# Fitting a minibinder to a STAS/SEC14 domain

How does a small helical protein cover a greasy surface while accommodating the polar groups beside it? This site on a STAS/SEC14 domain-containing protein from Sphingomonadales is rich in tryptophan and phenylalanine, with aspartate, histidine and arginine along one stretch.

The target sequence is: MLAVECDKAAGFAELTLDGAMTGDEYAKVISAIDDALQSHDKLNLVCVLRHFGPVDWSIWPKDLVFHATHRNWMKHVAIVSDMGWVEPTMKVFAPFYAAEIQCFPLAKLDEARAWARTGSITRAAD

The starting binder, with 86 residues, is: QLLPLSREELKEIILAWLIERSMWQFFSMMARYAEERRARGEVDEEEEREEFEEIAAEAAEEFEEIMEEMEEAAEELIELLEELNQ

Folding the sequences together gives this model.
């Protein structure tokens, strides 16, 4: 399951992945992101990765169209997961993105949301 | 489908798409590895961390090779398009 909740006024979206991703789920997510980008140059994201499952091959043509339409559209991206492979993997791929990417455990979801919205976990780094 | 794109725009679009596709393929592979470890009862956290770090390092080398190949292909395609426009 892939789902999205947008706060369009704030330029913020929260994505949740919990197992298999269908082409229809992906289409709904990119439609919501496209709508938010009508009023914002970039969005702040929280991506909650609970479980990974199969990805429908049908997403890739839609993803290509999205890339042709929107580029460098992410500002802060918080990756939130307890899967131990997520952070090592993101170290490989993060340098290829213009976005600022940070990883958080699920226990720190509220910190991830705050960081994604502002670039700061708290008003003062402790 | 999109005809009036600059050489740099086309290259950026192709590379960004291939990077993301590669990342999702790698996520799928790591998720399968993690599930296989769980199915065998392998729960030693230090061994798990070391294994994932080794796999990520190996994938980084493979990804660099794939990226170089895709950059070369994109450059060759763009050069051909530029010659056709002279």
């Amino acid at each position: 399951m892939l789902a999205v909740e947008c706060d369009k006024a704030a330029g913020f979206a929260e994505l949740t992945l919990d197992g298999a991703m269908t082409g229809d789920e992906y289409a709904k997510v990119i439609s919501a992101i496209d709508d938010a980008l009508q009023s914002h140059d970039k969005l702040n994201l929280v991506c909650v990765l609970r479980h990974f499952g199969p990805v429908d091959w049908s997403i890739w043509p839609k993803d290509l169209v999205f890339h042709a339409t929107h580029r460098n559209w992410m500002k802060h991206v918080a990756i939130v997961s307890d899967m131990g492979w997520v952070e090592p993997t993101m170290k490989v791929f993060a340098p290829f993105y213009a976005a600022e990417i940070q990883c958080f455990p699920l226990a720190k979801l509220d910190e991830a949301r705050a960081w994604a919205r502002t670039g700061s976990i708290t008003r003062a780094a402790d | 489908q999109l005809l009036p794109l600059s050489r740099e725009e086309l290259k950026e679009i192709i590379l960004a798409w291939l990077i993301e596709r590669s990342m999702w393929q790698f996520f799928s592979m790591m998720a399968r590895y993690a599930e296989e470890r769980r199915a065998r009862g392998e729960v030693d956290e230090e061994e798990e961390r070391e294994e994932f770090e080794e796999i990520a390092a190996e994938a980084a080398e493979e990804f660099e090779e794939i990226m170089e190949e895709m950059e070369e292909a994109a450059e060759e395609l763009i050069e051909l398009l530029e010659e056709l426009n002279q």

All structures and binding outcomes here are computed, not measured. Each variant mutates the baseline, the best binder so far, and is compared with it.

## F to M at position 63

Does this mutation improve or worsen predicted binding? It improves it, and the variant becomes the baseline. In the binder's second helix, phenylalanine lies against target F93 and F96, whereas methionine meets V92 and F96. A flexible chain may fit this nonpolar patch better than a rigid ring.

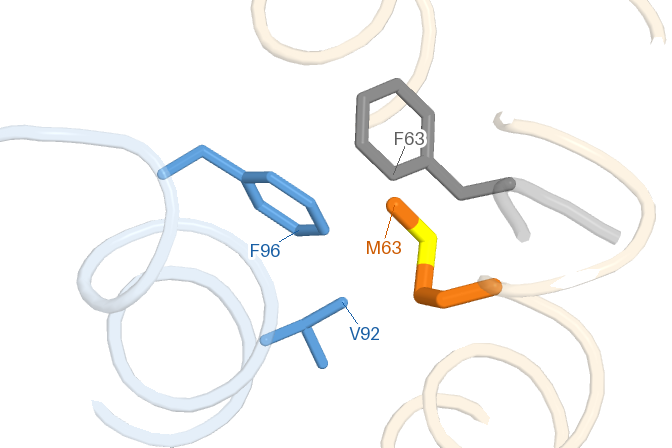
F to M at position 63 beside target V92 and F96 (blue), with the old side chain (gray) overlaid on the new pose and its methionine (orange). In every panel, a dashed line is a polar contact in that particular model; some don't hold up in repeat predictions, and the text doesn't count them.

## F to Y at position 52

Is this variant at least as good as the baseline? Yes, it is predicted to match it, so the baseline stays. Tyrosine keeps this second-helix position against target G84 and W85 and also reaches P88, without evident benefit.

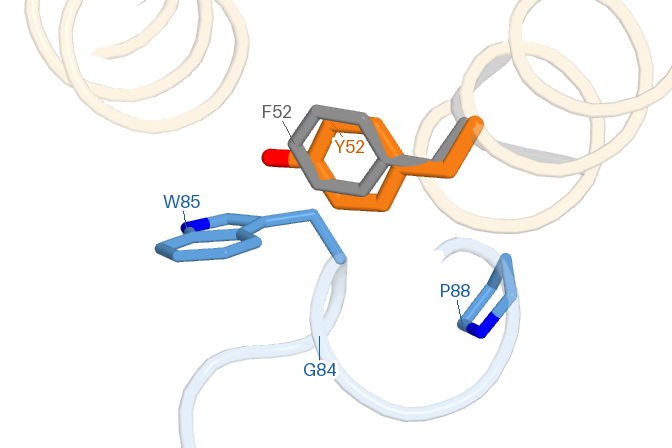
F to Y at position 52, with target G84, W85 and P88.

## A to S at position 31

Does this mutation reduce binding? No, predicted binding holds. In the binder's first helix, serine touches target F52 and W85 just as alanine does, so a small hydroxyl seems tolerable beside these rings.

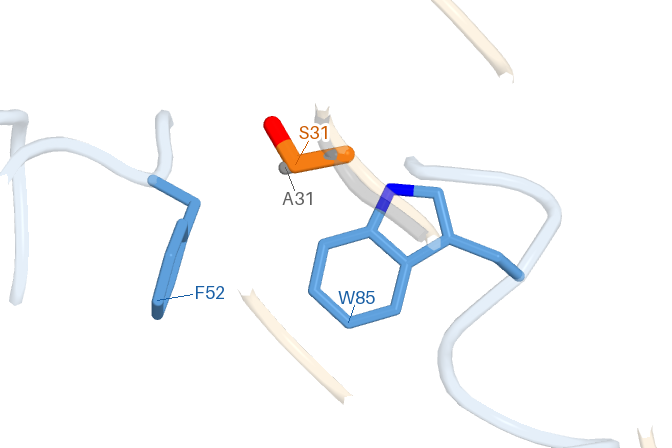
A to S at position 31, with target F52 and W85.

## A to L at positions 34 and 56

Is this pair an upgrade? No, it is a large predicted downgrade. Binder L34 presses on target W85, which alanine only grazes, and L56 keeps the contact with P88. Elsewhere, binder M23, W24 and F52 lose target Y97, V55 and G84, respectively. Added bulk may shift the helices, though neither leucine is tested alone.

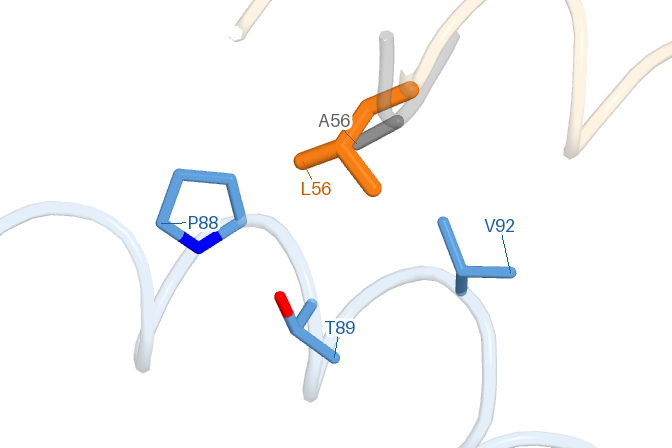
A to L at position 56, with target P88, T89 and V92.

## E to M at position 20, M to Q at position 30

Does this variant hold the target more tightly? Seemingly not; its modelled grip loosens. Binder M20 avoids glutamate's like-charge encounter with target D63 and touches H67 and Y97, but forfeits the hydrogen bond to H67. Binder Q30 puts a polar amide against target W85 in place of methionine. Either change could be responsible.

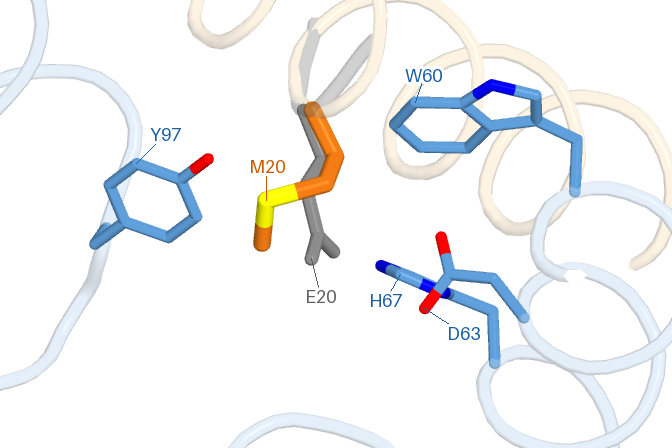
E to M at position 20, with target W60, D63, H67 and Y97.

## R to I at position 21, F to M at position 27

Do these mutations improve or worsen binding? Together they improve the prediction, and both enter the baseline. Binder R21 touches target W60, while isoleucine meets W57 as well, plausibly suiting these rings by being compact and nonpolar. Binder M27 retains target F52 and W85 but gives up phenylalanine's contacts with T89 and M90. The credit cannot be divided.

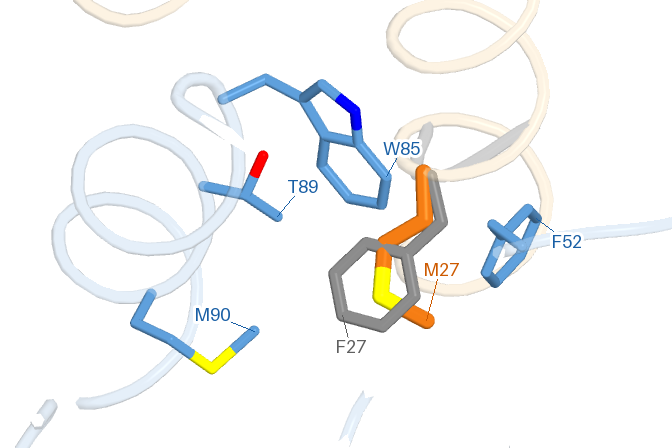
F to M at position 27, with target F52, W85, T89 and M90.

## M to L at position 67

Does this variant clear the bar set by the new baseline? Yes, it draws level in the prediction, without replacing it. Both side chains rest against target F96, which apparently accepts either nonpolar shape.

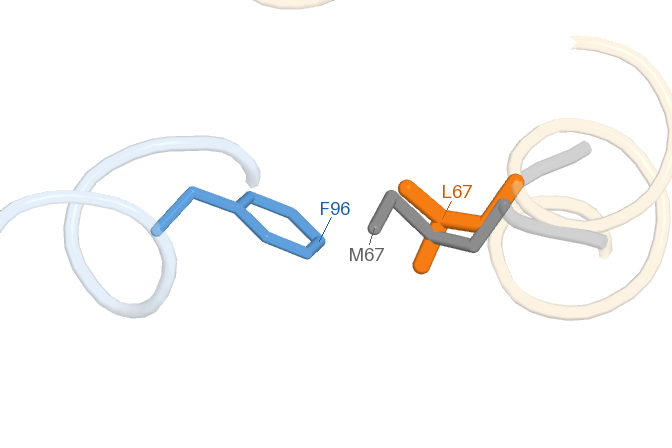
M to L at position 67, with target F96.

## L to K at position 5

Does this mutation weaken binding? No, computed binding is steady. Leucine, in a binder loop, only brushes target R71. Lysine hydrogen-bonds to the backbone of target A68, and binder E12 gains a salt bridge with R71. Such polar links may gain little because water competes for them.

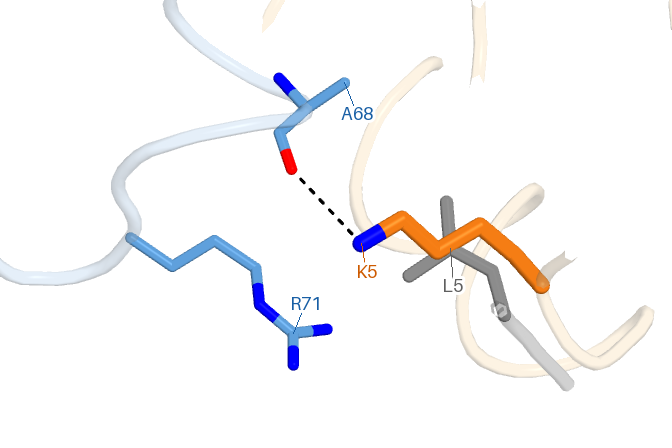
L to K at position 5, with target A68 and R71.

## I to V at position 13

Is this mutation an upgrade? No, more of a predicted sidegrade. Valine is a carbon smaller yet still reaches target H67, A68 and R71, suggesting that isoleucine's extra length is dispensable.

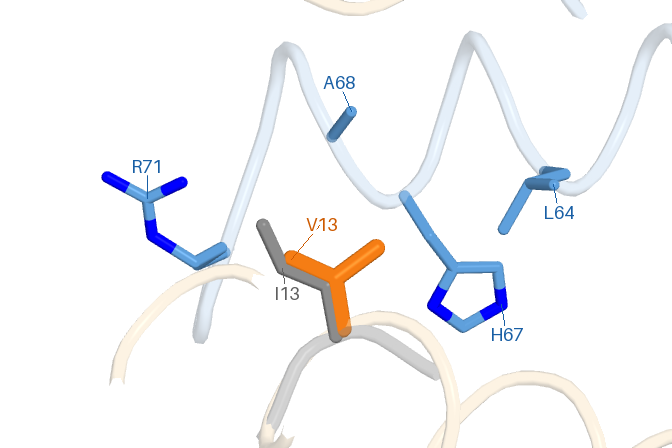
I to V at position 13, with target L64, H67, A68 and R71.

## F to D at position 52

Does this variant grip more tightly? Seemingly not; its predicted hold stays similar. Aspartate loses target G84 but remains against W85. Since phenylalanine, tyrosine and a small acid fare alike, this binder position probably contributes little.

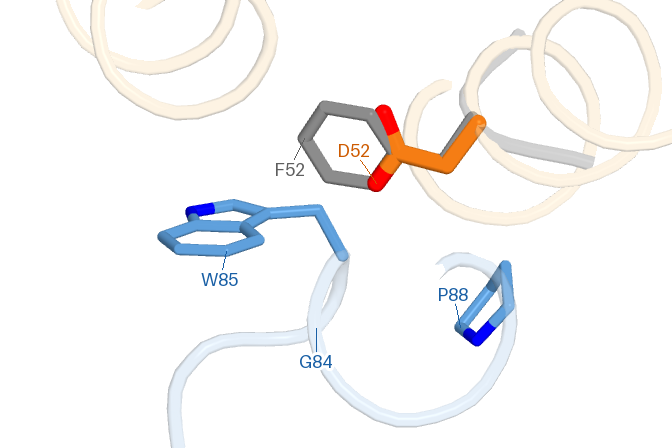
F to D at position 52, with target G84, W85 and P88.

## M to L at position 27

Does this mutation help or hurt? It hurts predicted binding. Leucine keeps target F52 and W85 and regains T89 and M90, which the original phenylalanine also touches. The added contacts do not explain the decline; perhaps unbranched methionine fits with less strain.

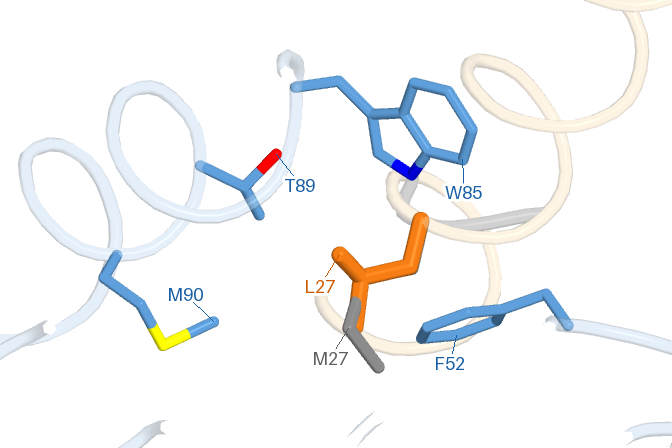
M to L at position 27, with target F52, W85, T89 and M90.

## E to N at position 20

Is this variant as good as the baseline? Yes, the two are predicted to be comparable. Glutamate touches target W60 and hydrogen-bonds to H67, but sits near negative D63. Neutral asparagine hydrogen-bonds to D63 and Y97 and leans on H67, while binder W17 loses H67. These gains and losses may cancel.

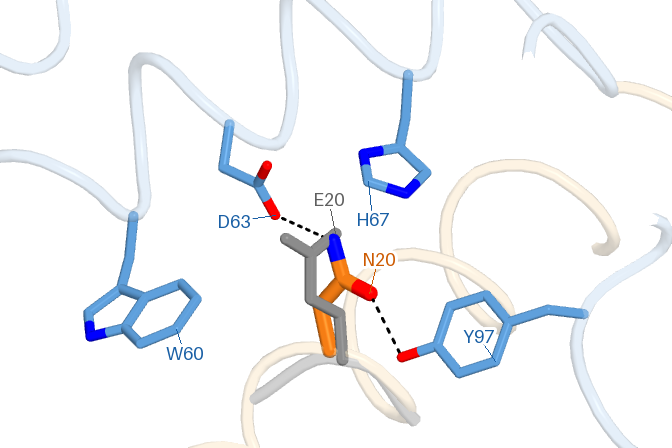
E to N at position 20, with target W60, D63, H67 and Y97.

## A to R at position 16, W to V at position 24

Does this pair reduce binding? No, it holds in the prediction. Binder R16 skims target H67, as alanine does, and also N72. Binder V24 keeps target V55 and W60 but loses tryptophan's reach to L17, M21 and F52. The contacts leave it unclear why so large a loss is tolerated.

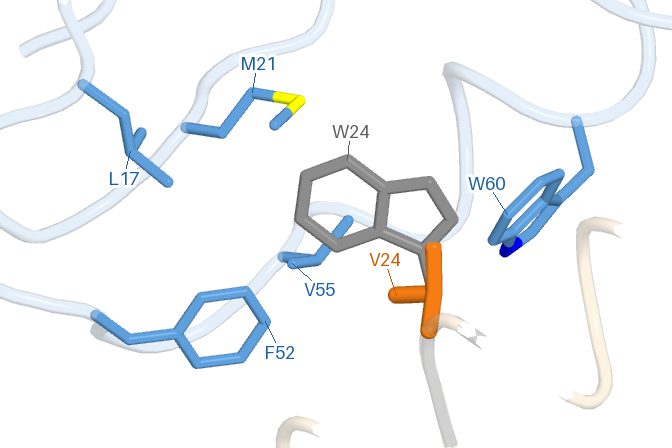
W to V at position 24, with target L17, M21, F52, V55 and W60.

## L to F at position 5, M to F at position 30

Is this variant an upgrade? No, it is a predicted downgrade. Binder F5 settles against target A68, replacing leucine's faint contact with R71. Binder F30 meets target W85 as methionine does, though a stiff ring may fit there less easily. This pair alone cannot assign the blame.

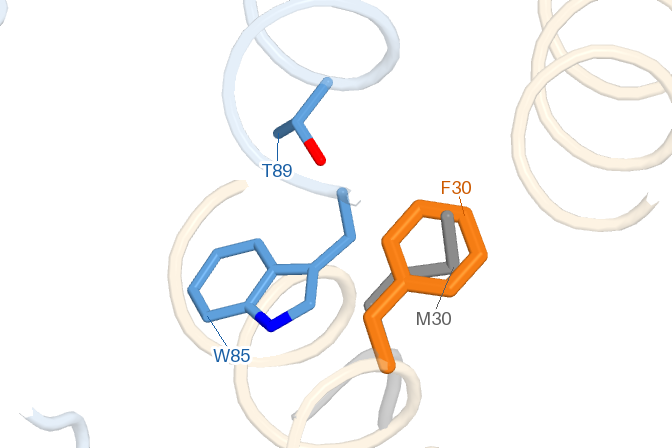
M to F at position 30, with target W85 and T89.

## A to W at position 31

Does this variant hold on more firmly? Seemingly not; the modelled grip is much the same. Tryptophan keeps target F52 and W85, adds G53 and P54, and hydrogen-bonds to the F52 backbone. With alanine, serine and tryptophan all comparable, this position appears roomy and undemanding.

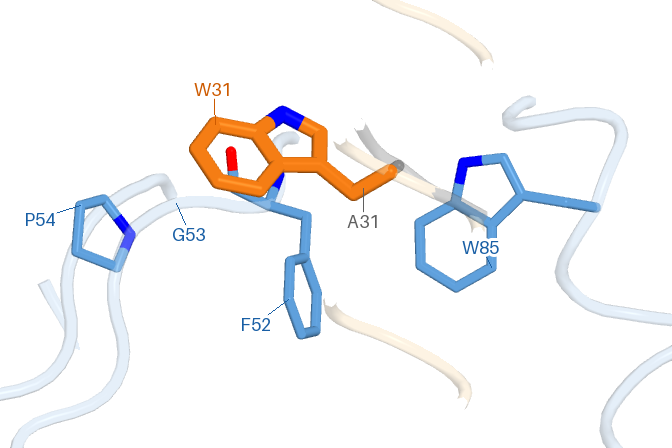
A to W at position 31, with target F52, G53, P54 and W85.

## L to F at position 5

Does this mutation alone improve or worsen binding? Neither; it looks neutral in the prediction. Phenylalanine again lies against target A68. That points to position 30 as the likely source of the earlier pair's decline, although the two mutations could interact.

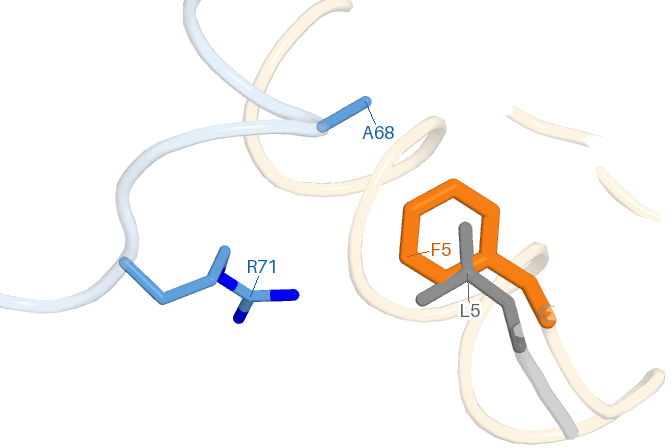
L to F at position 5, with target A68 and R71.

## A to K at position 16, E to P at position 20

Does this variant meet the baseline's standard? No, it is predicted to fall far short. Binder K16 replaces alanine's slight touch on target H67 with a positive charge near R71. Binder P20 loses the hydrogen bond to H67 and scarcely reaches its target neighbors, while binder I13 and W17 lose R71 and H67, respectively. Proline may distort the helix and lysine may repel R71, but neither effect is isolated.

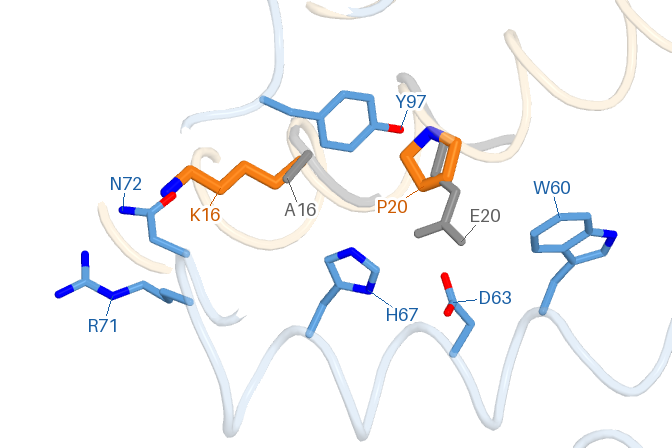
A to K at position 16 and E to P at position 20, with target W60, D63, H67, R71, N72 and Y97.

## What the target wants

The best design carries R to I at position 21, F to M at position 27 and F to M at position 63. It is predicted to bind far better than the starting binder, with a confidently modelled interface.

Its sequence is: QLLPLSREELKEIILAWLIEISMWQFMSMMARYAEERRARGEVDEEEEREEFEEIAAEAAEEMEEIMEEMEEAAEELIELLEELNQ

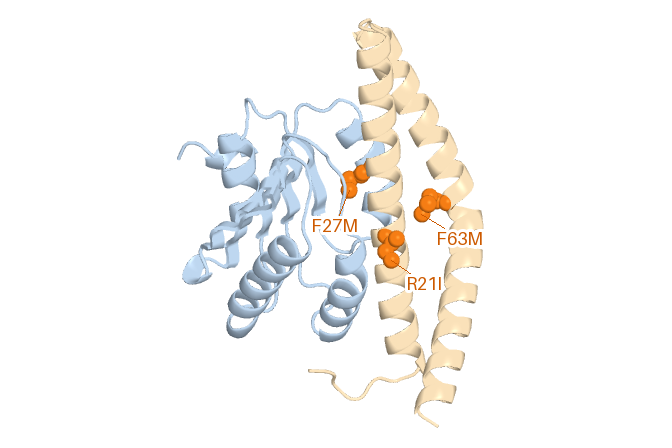
The final complex, with the target pale blue, the binder pale orange and the mutated side chains as orange spheres.

The predictions favor a largely nonpolar first helix, with binder I21 against target W57 and W60, and flexible methionines at 27 and 30 against W85. Binder W17, M23 and F26 are never varied, but cover target W60, Y97 and F93. On the second helix, methionine is favored at 63, facing target V92 and F96, while methionine or leucine serves at 67.

Toward the polar end, binder E9 pairs with target R71, position 13 takes isoleucine or valine, and position 20 accepts hydrogen-bonding glutamate or asparagine. Positions 5, 31 and 52 tolerate varied chemistry.

The predictions disfavor leucine at 27 and probably phenylalanine at 30. They also argue against the pairs L34 with L56, M20 with Q30, and K16 with P20. Throughout, fit appears to matter more than added contact.